Side-chain changes in a minibinder against a bacterial polymerase beta nucleotidyltransferase domain-containing protein

Target sequence: MDLHPDHLAVVKDILKKRVSFAEVRAFGSRVTGKAQKHSDFDLVVVAEGPLASPLLSLLQGDFEESNLPFRVDVLDWHAISGRFQNLILKKYEVIQKAG

Starting binder, 94 residues: DDNRAKVRIIPIVDGDTHIYDVTVEFGEEFETVSVRVGPVYVKIYIYRLDDGRFEYFIFVYVDGEAKSYYFVTAKSITVTVTSDGKARVEKHNN

A model of the two together, with the target as the first chain:
């Protein structure tokens, strides 16, 4: 995965705070090896069901208030289409196991 | 030969209209467009299909409340979003 270790640590801390119960998968350019310095870090949260409101918004807010030099965009696995799920399944990396 | 998608995103926040025009060029992967204005955040994942159409996965967040839209078209799109969380997606010729 193409990401500075210090930035990954910030991401993992935020994820553990908000969604420690869920698996989190990275996808997109930082997983495929085509990331540029400012490329988004695309994540999807995989829980047993849809995330209760407002958990996703709190998580996105925490990333936005962080000092990361790129955006972190977080999706709920149960709120995206089956087609998009299948696209993510082609290339992803697990960055957090469900707790 | 049309490997470009045109996206217009129009957040309307506190009565102010913001217009972002983005042209997306494709390789073999999805491409993304995102815009934030105040409480409004729009993220679009775009995949190019072999038949010249584009798949659009559109995520609209207003004060953390999320809505999503999906459609497939060869046309340009415009996403208009107000801070009360209403969103409209329009398709039109390039």
């Amino acid at each position: 995965m193409d990401l500075h270790p210090d930035h990954l640590a910030v991401v993992k801390d935020i994820l553990k705070k908000r969604v420690s119960f869920a698996e989190v998968r990275a996808f997109g350019s930082r997983v495929t090896g085509k990331a540029q310095k400012h490329s988004d870090f695309d994540l999807v949260v995989v829980a047993e069901g849809p995330l209760a409101s407002p958990l996703l918004s709190l998580l996105q807010g925490d990333f936005e208030e962080s000092n990361l030099p790129f955006r972190v965009d977080v999706l709920d696995w149960h709120a995206i289409s089956g087609r998009f799920q299948n696209l993510i399944l082609k290339k992803y990396e697990v960055i957090q196991k469900a707790g | 030969d049309d490997n470009r998608a045109k996206v217009r995103i129009i957040p309307i926040v506190d009565g102010d209209t913001h217009i972002y025009d983005v042209t997306v060029e494709f390789g073999e992967e999805f491409e993304t467009v995102s815009v934030r204005v105040g409480p409004v955040y729009v993220k679009i994942y775009i995949y190019r299909l072999d038949d010249g159409r584009f798949e659009y996965f559109i995520f609209v967040y207003v004060d953390g409340e999320a809505k999503s839209y999906y459609f497939v078209t060869a046309k340009s799109i415009t996403v208009t979003v107000t801070s009360d969380g209403k969103a409209r997606v329009e398709k039109h010729n390039n």

The site on the target combines an acidic cluster (Asp40, Asp42, Asp73) with a hydrophobic patch (Phe27, Leu75, Ile80, Phe84, Leu87) and further charged residues, including Glu64, Arg71, Arg83 and Lys90. The starting binder meets it with beta strands. From strand 4, binder Lys43 forms salt bridges with all three aspartates, flanked by binder Tyr41 and Tyr45. From strand 5, binder Phe57 and Phe59 lie against the hydrophobic patch.

All structures and effects on binding described here are computed, not measured in a laboratory. Each candidate is built from, and compared with, the best design so far, called the baseline.

(1) T32S, in strand 3, raises predicted affinity. Binder Thr32 only grazes target Asp40, and the serine grazes both Asp40 and Asp42. Elsewhere, binder Glu28 reaches target Thr32, binder Phe30 reaches target Phe84, and binder Tyr47 exchanges contact with Phe84 for a hydrogen bond to target Lys90. Binder Glu65 loses its hydrogen bond to target Ser53. Removing a methyl group may let the sheet settle differently beside the acidic cluster. T32S is carried forward.

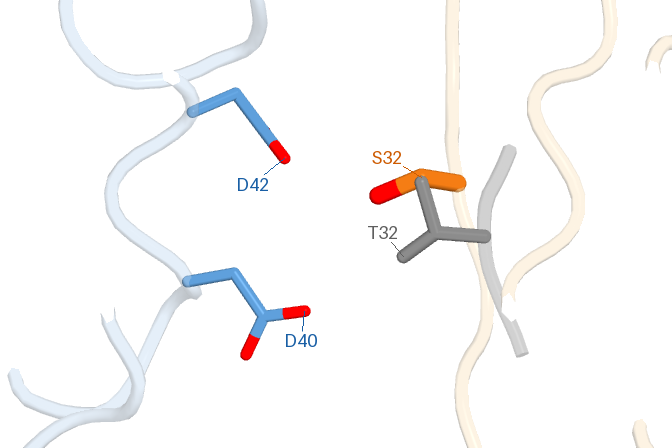
T32S beside target Asp40 and Asp42, with the old side chain in gray, the new one in orange and target residues in blue. In every panel, a dashed line is a polar contact in that particular model; the text counts only contacts that most of the models share.

(2) The candidate with T23I in strand 2 and E31R in strand 3 underperforms in silico. Binder position 23 has no lasting contact with the target as either residue. Binder Glu31 has none either, while the arginine brushes target Lys34. Bringing two positive charges together could be unfavorable, but the contact is faint and the two changes are not separated. Neither is kept.

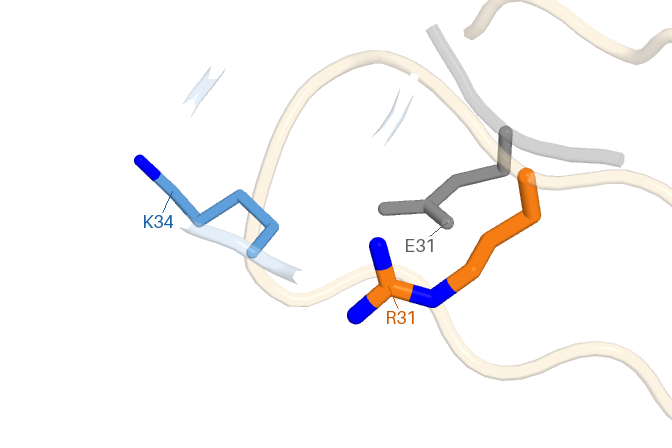
E31R with target Lys34.

(3) F30L, in strand 3, is predicted to be helpful. Binder Phe30 rests against target Phe27 and Phe84, whereas the leucine makes only light contact with Phe27. A smaller, still hydrophobic side chain may fit the patch more easily, although the reduced contact does not itself explain the gain. F30L joins the baseline.

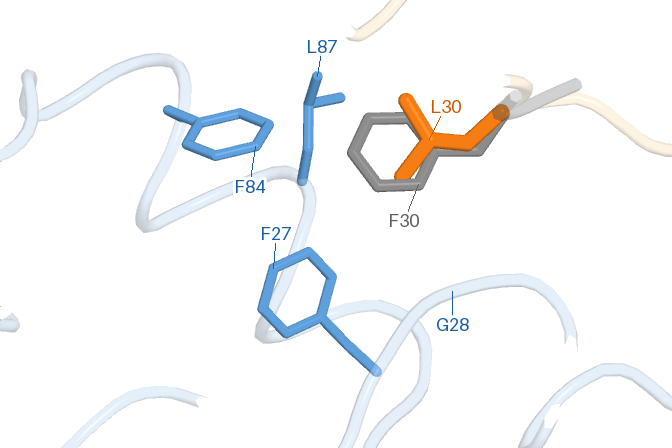
F30L among target Phe27, Gly28, Phe84 and Leu87.

(4) With R36Y in strand 3 and E55W in strand 5, predicted affinity falls. Two salt bridges disappear, from binder Arg36 to target Glu64 and from binder Glu55 to target Arg83. The tyrosine removes a positive charge near target Arg71 but hardly engages it or Glu64. The tryptophan lies against target Arg83 and Leu87, and binder Phe71 also meets Arg83. The added packing apparently fails to repay the lost charge pairing, and both changes are dropped.

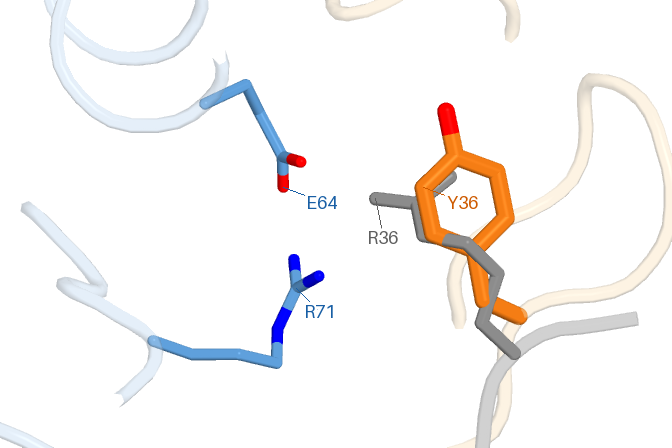
R36Y with target Glu64 and Arg71.

(5) G27E in a loop and F57H in strand 5 are together predicted to be harmful. Binder position 27 skims target Lys34 before and after. Binder Phe57 spans target Arg83, Phe84 and Leu87, of which the smaller, more polar histidine retains only Phe84. Reduced coverage of this helix is a likely cause, though the pair alone cannot establish it. The baseline stands.

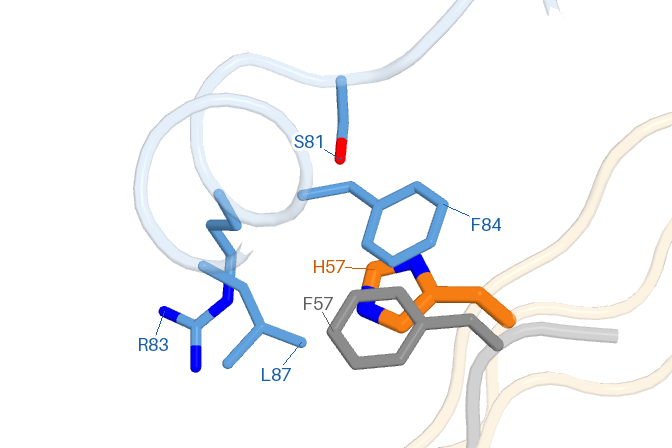
F57H with target Ser81, Arg83, Phe84 and Leu87.

(6) E28D, in the same loop as binder Gly27, leaves predicted affinity about the same. The glutamate lies against target Thr32 and Lys34. The shorter aspartate keeps Thr32 and replaces the Lys34 contact with a salt bridge to target Lys91. The exchange appears roughly even, perhaps because loop charges are often well hydrated already. The change is not adopted.

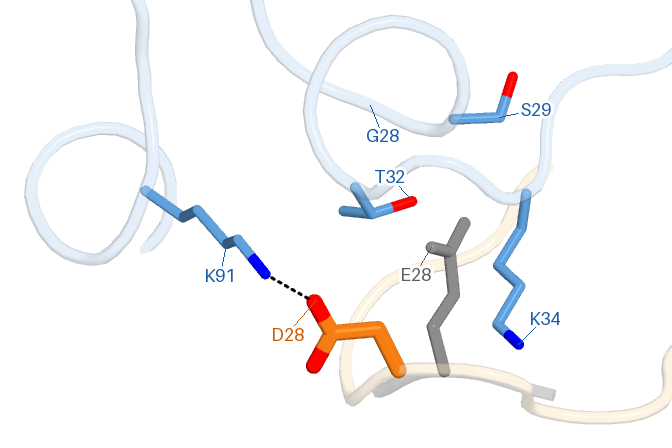
E28D with target Gly28, Ser29, Thr32, Lys34 and Lys91.

(7) A66F, in strand 6, is predicted to be harmless but brings no gain. The alanine makes no stable target contact, and even the phenylalanine ring only just reaches target Leu56 and Ala79, probably burying too little surface to matter. Binder Tyr69 also gains contact with target Ile80 and Ser81, including a hydrogen bond to the serine, without net benefit. Binder Ala66 stays.

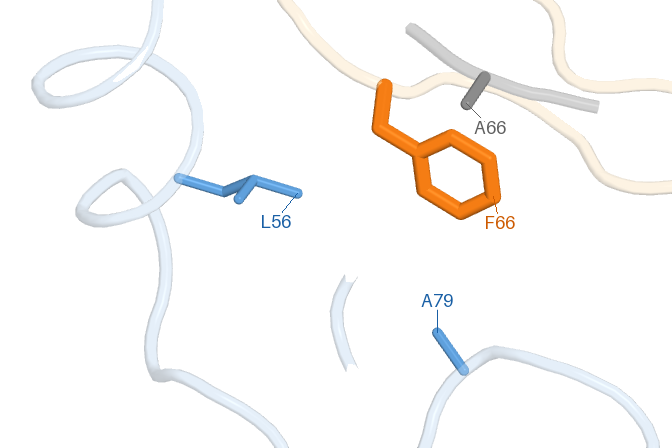
A66F with target Leu56 and Ala79.

(8) Combining Y41E in strand 4 with F57I in strand 5 makes predicted affinity fall sharply. In the baseline, binder Tyr41 both hydrogen-bonds to and rests against target Arg71 and Asp73, while binder Phe57 covers target Arg83, Phe84 and Leu87. The candidate cannot be placed reliably on the target, so its contacts are unknown. A carboxylate beside the acidic cluster and the loss of two rings are plausible causes. Both changes are discarded.

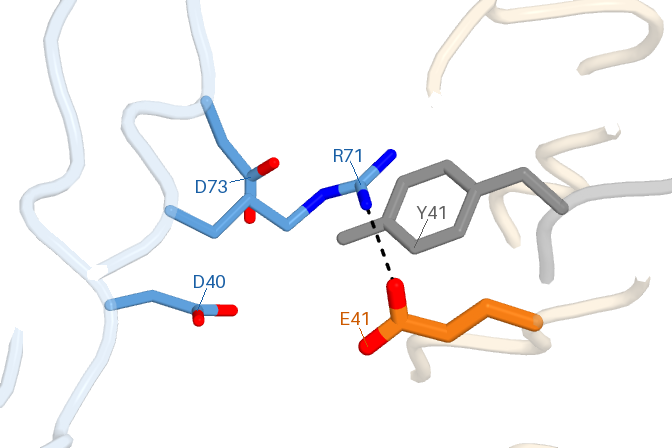
Y41E with target Asp40, Arg71 and Asp73.

(9) Y41Q alone underperforms in silico by a wide margin. The glutamine still hydrogen-bonds to target Arg71 and Asp73, but the tyrosine's packing against both is gone. This suggests that the broad aromatic ring matters even among charged neighbors, and that preserving the hydrogen-bond partners is not enough. Binder Tyr41 is retained.

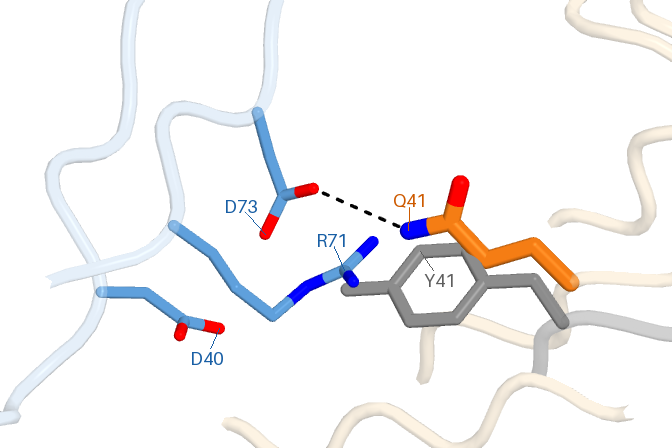
Y41Q with target Asp40, Arg71 and Asp73.

(10) F57H, now on its own, is predicted to be very harmful. The histidine again holds target Phe84 and gives up Arg83 and Leu87, and a new salt bridge from binder Glu29 to target Lys90 does not compensate. The position appears to need a large nonpolar ring. The penalty exceeds that of candidate 5, which also carries G27E, a difference the contacts do not explain. The baseline is unchanged.

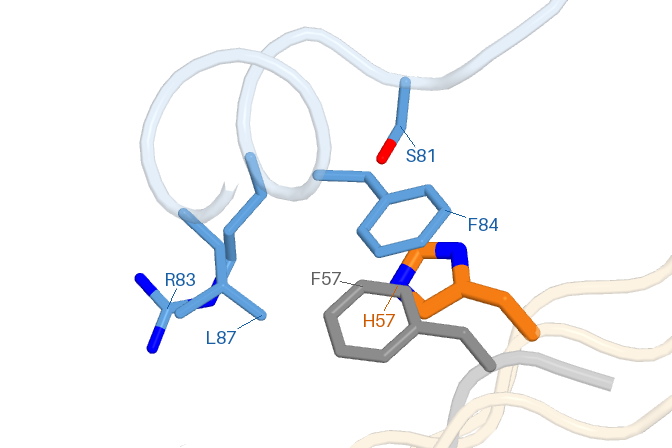
F57H as a single change, with target Ser81, Arg83, Phe84 and Leu87.

(11) With Y45R in strand 4 and E55A in strand 5, predicted affinity falls steeply. Binder Tyr45 links the two parts of the site, lying against target Phe27, Phe84 and Asp42 and hydrogen-bonding to the aspartate, while binder Glu55 pairs with target Arg83. No dependable structure of the new complex emerges. Arginine might suit the aspartate but would probably replace the ring poorly, and alanine cannot form a salt bridge. Their separate costs are unknown, and neither is kept.

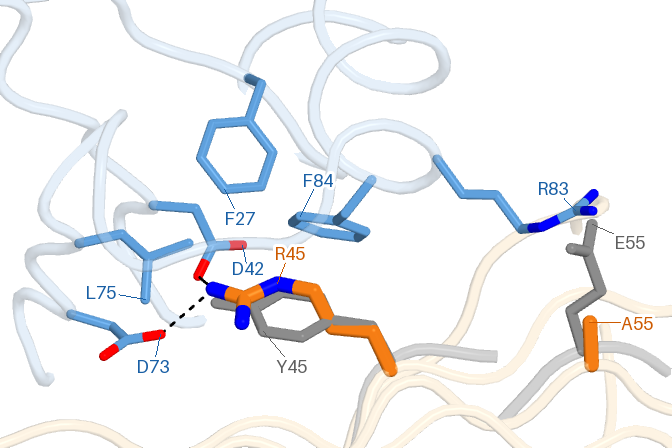
Y45R and E55A with target Phe27, Asp42, Asp73, Leu75, Arg83 and Phe84.

(12) The loop change E28L performs on a par with the baseline in silico. The leucine abandons the glutamate's contacts with target Thr32 and Lys34 and finds no stable partner. Binder Glu29 takes over at Thr32, and binder Leu30 settles against target Phe27, so neighboring residues may absorb the loss. The change is not carried forward.

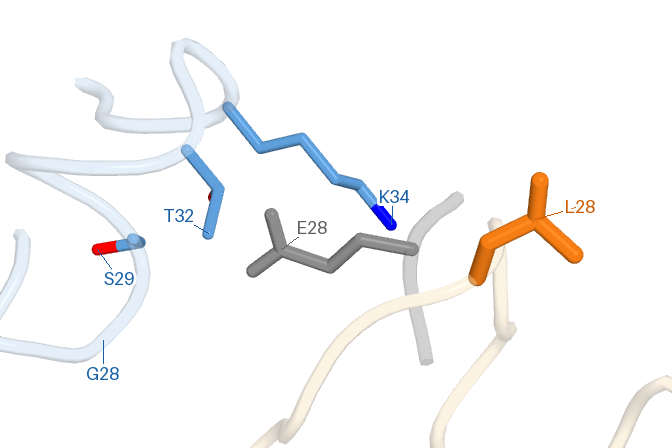
E28L with target Gly28, Ser29, Thr32 and Lys34.

(13) F59M, in strand 5, lowers predicted affinity. The phenylalanine contacts target Leu75, Ile80 and Phe84, the methionine only Leu75. Binder Glu55 and Phe57 also lose target Arg83, and binder Tyr47 loses its hydrogen bond to target Lys90. New contacts from binder Glu29 to target Leu87 and Lys90, and from binder Leu30 to target Phe27, do not make up the difference. A flexible chain seems to fill this hydrophobic patch less well than a ring. Binder Phe59 stays.

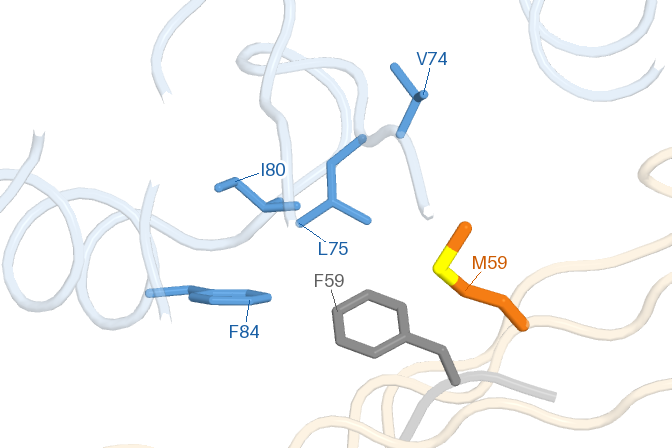
F59M with target Val74, Leu75, Ile80 and Phe84.

(14) F71T, in strand 6, outperforms the baseline in silico. Binder Phe71 has no persistent target contact, and the threonine merely grazes target Ser81. Nearby, binder Tyr69 now rests on target Ile80 and hydrogen-bonds to Ser81, including its backbone. Removing the bulky ring may let the tyrosine seat better. Similar Tyr69 contacts occur in earlier candidates that bring no gain, but those lack the backbone bond. F71T enters the baseline.

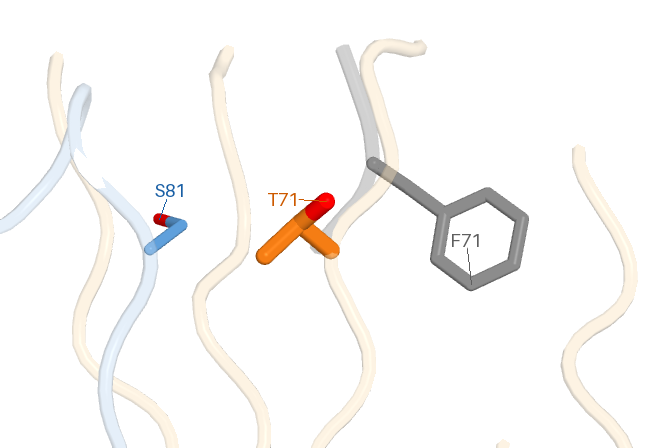
F71T beside target Ser81, with the old binder laid onto the new pose.

(15) Y47Q, in strand 4, is predicted to be strongly harmful. The tyrosine lies against target Leu87 and hydrogen-bonds to target Lys90. The glutamine still touches Leu87 but bonds to target Arg83 instead, and binder Glu28 loses its packing against target Thr32. The tyrosine's reach and rigidity may suit this helix, though the modest contact differences do not fully account for so large a loss. The change is rejected.

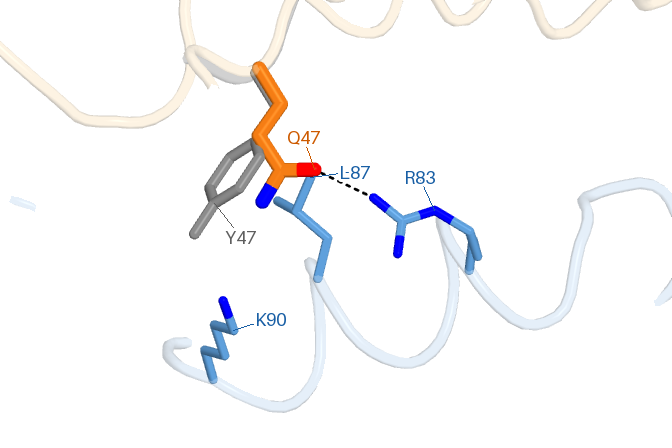
Y47Q with target Arg83, Leu87 and Lys90.

(16) When E28S in the loop is paired with Y61F in strand 5, predicted affinity rises. Binder Glu28 hydrogen-bonds to target Thr32 and lies against it and Lys34, while the serine only brushes them. Binder Tyr61 loosely touches target Gln60, Val74 and Leu75, whereas the phenylalanine, lacking the hydroxyl, sits against Gln60. Closer ring packing could explain the gain, but neither change is tested alone. Both are carried forward.

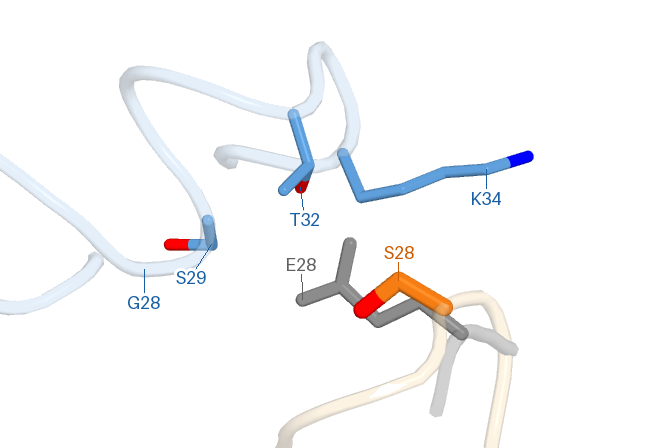
E28S with target Gly28, Ser29, Thr32 and Lys34.

(17) F57V, in strand 5, underperforms severely in silico. Like histidine, the valine keeps target Phe84 and loses Arg83 and Leu87. Binder Phe59 also loses target Ile80 and Phe84, and binder Tyr47 trades its hydrogen bond to target Lys90 for contact with Arg83. Hydrophobicity alone thus seems insufficient at binder position 57, where the full ring may also help position its neighbors. The baseline keeps phenylalanine.

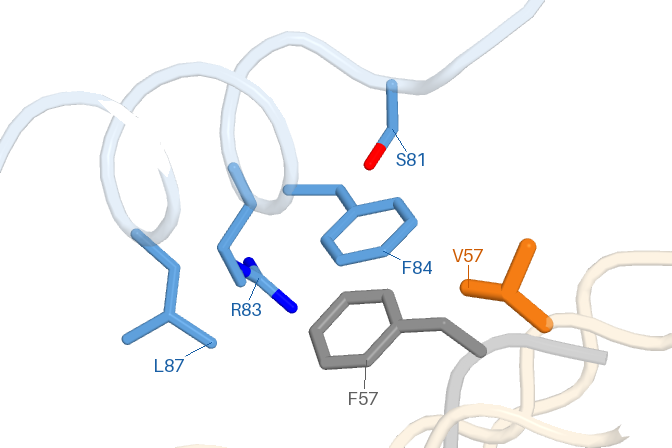
F57V with target Ser81, Arg83, Phe84 and Leu87.

(18) E29D in the loop and R36N in strand 3 together leave predicted affinity essentially level. The salt bridges from binder Glu29 to target Lys90 and from binder Arg36 to target Glu64 vanish, and neither shorter side chain finds a lasting partner. Binder Leu30 also loses its packing against target Phe27. These bridges appear to contribute little, which hints that losing the Glu64 bridge is not the main cost in candidate 4. Neither change is adopted.

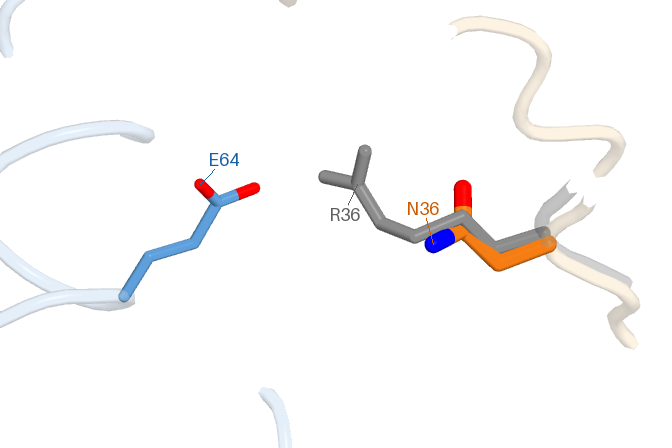
R36N with target Glu64.

The best design overall is candidate 16, which carries E28S, F30L, T32S, Y61F and F71T. It far outperforms the starting binder in silico, and its interface is predicted with confidence.

Final binder sequence: DDNRAKVRIIPIVDGDTHIYDVTVEFGSELESVSVRVGPVYVKIYIYRLDDGRFEYFIFVFVDGEAKSYYTVTAKSITVTVTSDGKARVEKHNN

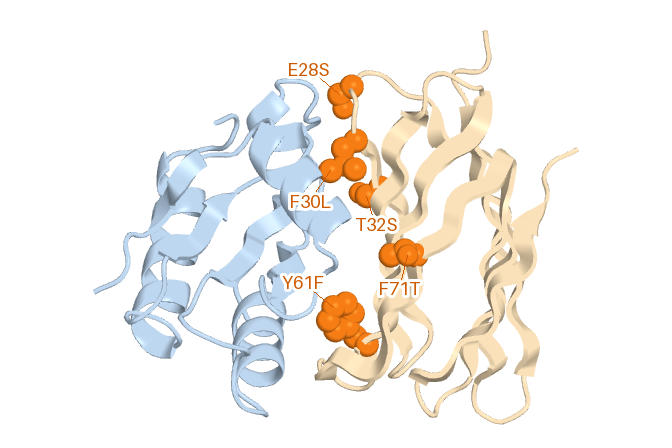
The whole final complex, with the target in pale blue, the binder in pale orange and the side chains that differ from the start as orange spheres.

For this target, the predictions favor an aromatic face on binder strands 4 and 5. Phenylalanine is preferred at binder position 57, across target Arg83, Phe84 and Leu87, and at 59, across target Leu75, Ile80 and Phe84. Tyrosine is preferred where packing and hydrogen bonding coincide: at binder position 41 against target Arg71 and Asp73, and at 47 against target Leu87 and Lys90. Binder Tyr45 probably belongs in this group, although it is changed only together with binder Glu55, the partner of target Arg83. Both candidates that remove that glutamate underperform, each with a second change. Binder Lys43 complements the target's acidic cluster but is never varied.

Around this core, the predictions favor smaller side chains on the binder, namely leucine at 30, serine at 32 and threonine at 71, along with the pairing of Ser28 and Phe61. Binder position 28 tolerates varied chemistry, and the salt bridges from 29 and 36 appear dispensable. The changes to avoid are those that replace a core ring with a smaller, more flexible or more polar side chain, which lowers predicted affinity even when the replacement stays hydrophobic or keeps its hydrogen bonds.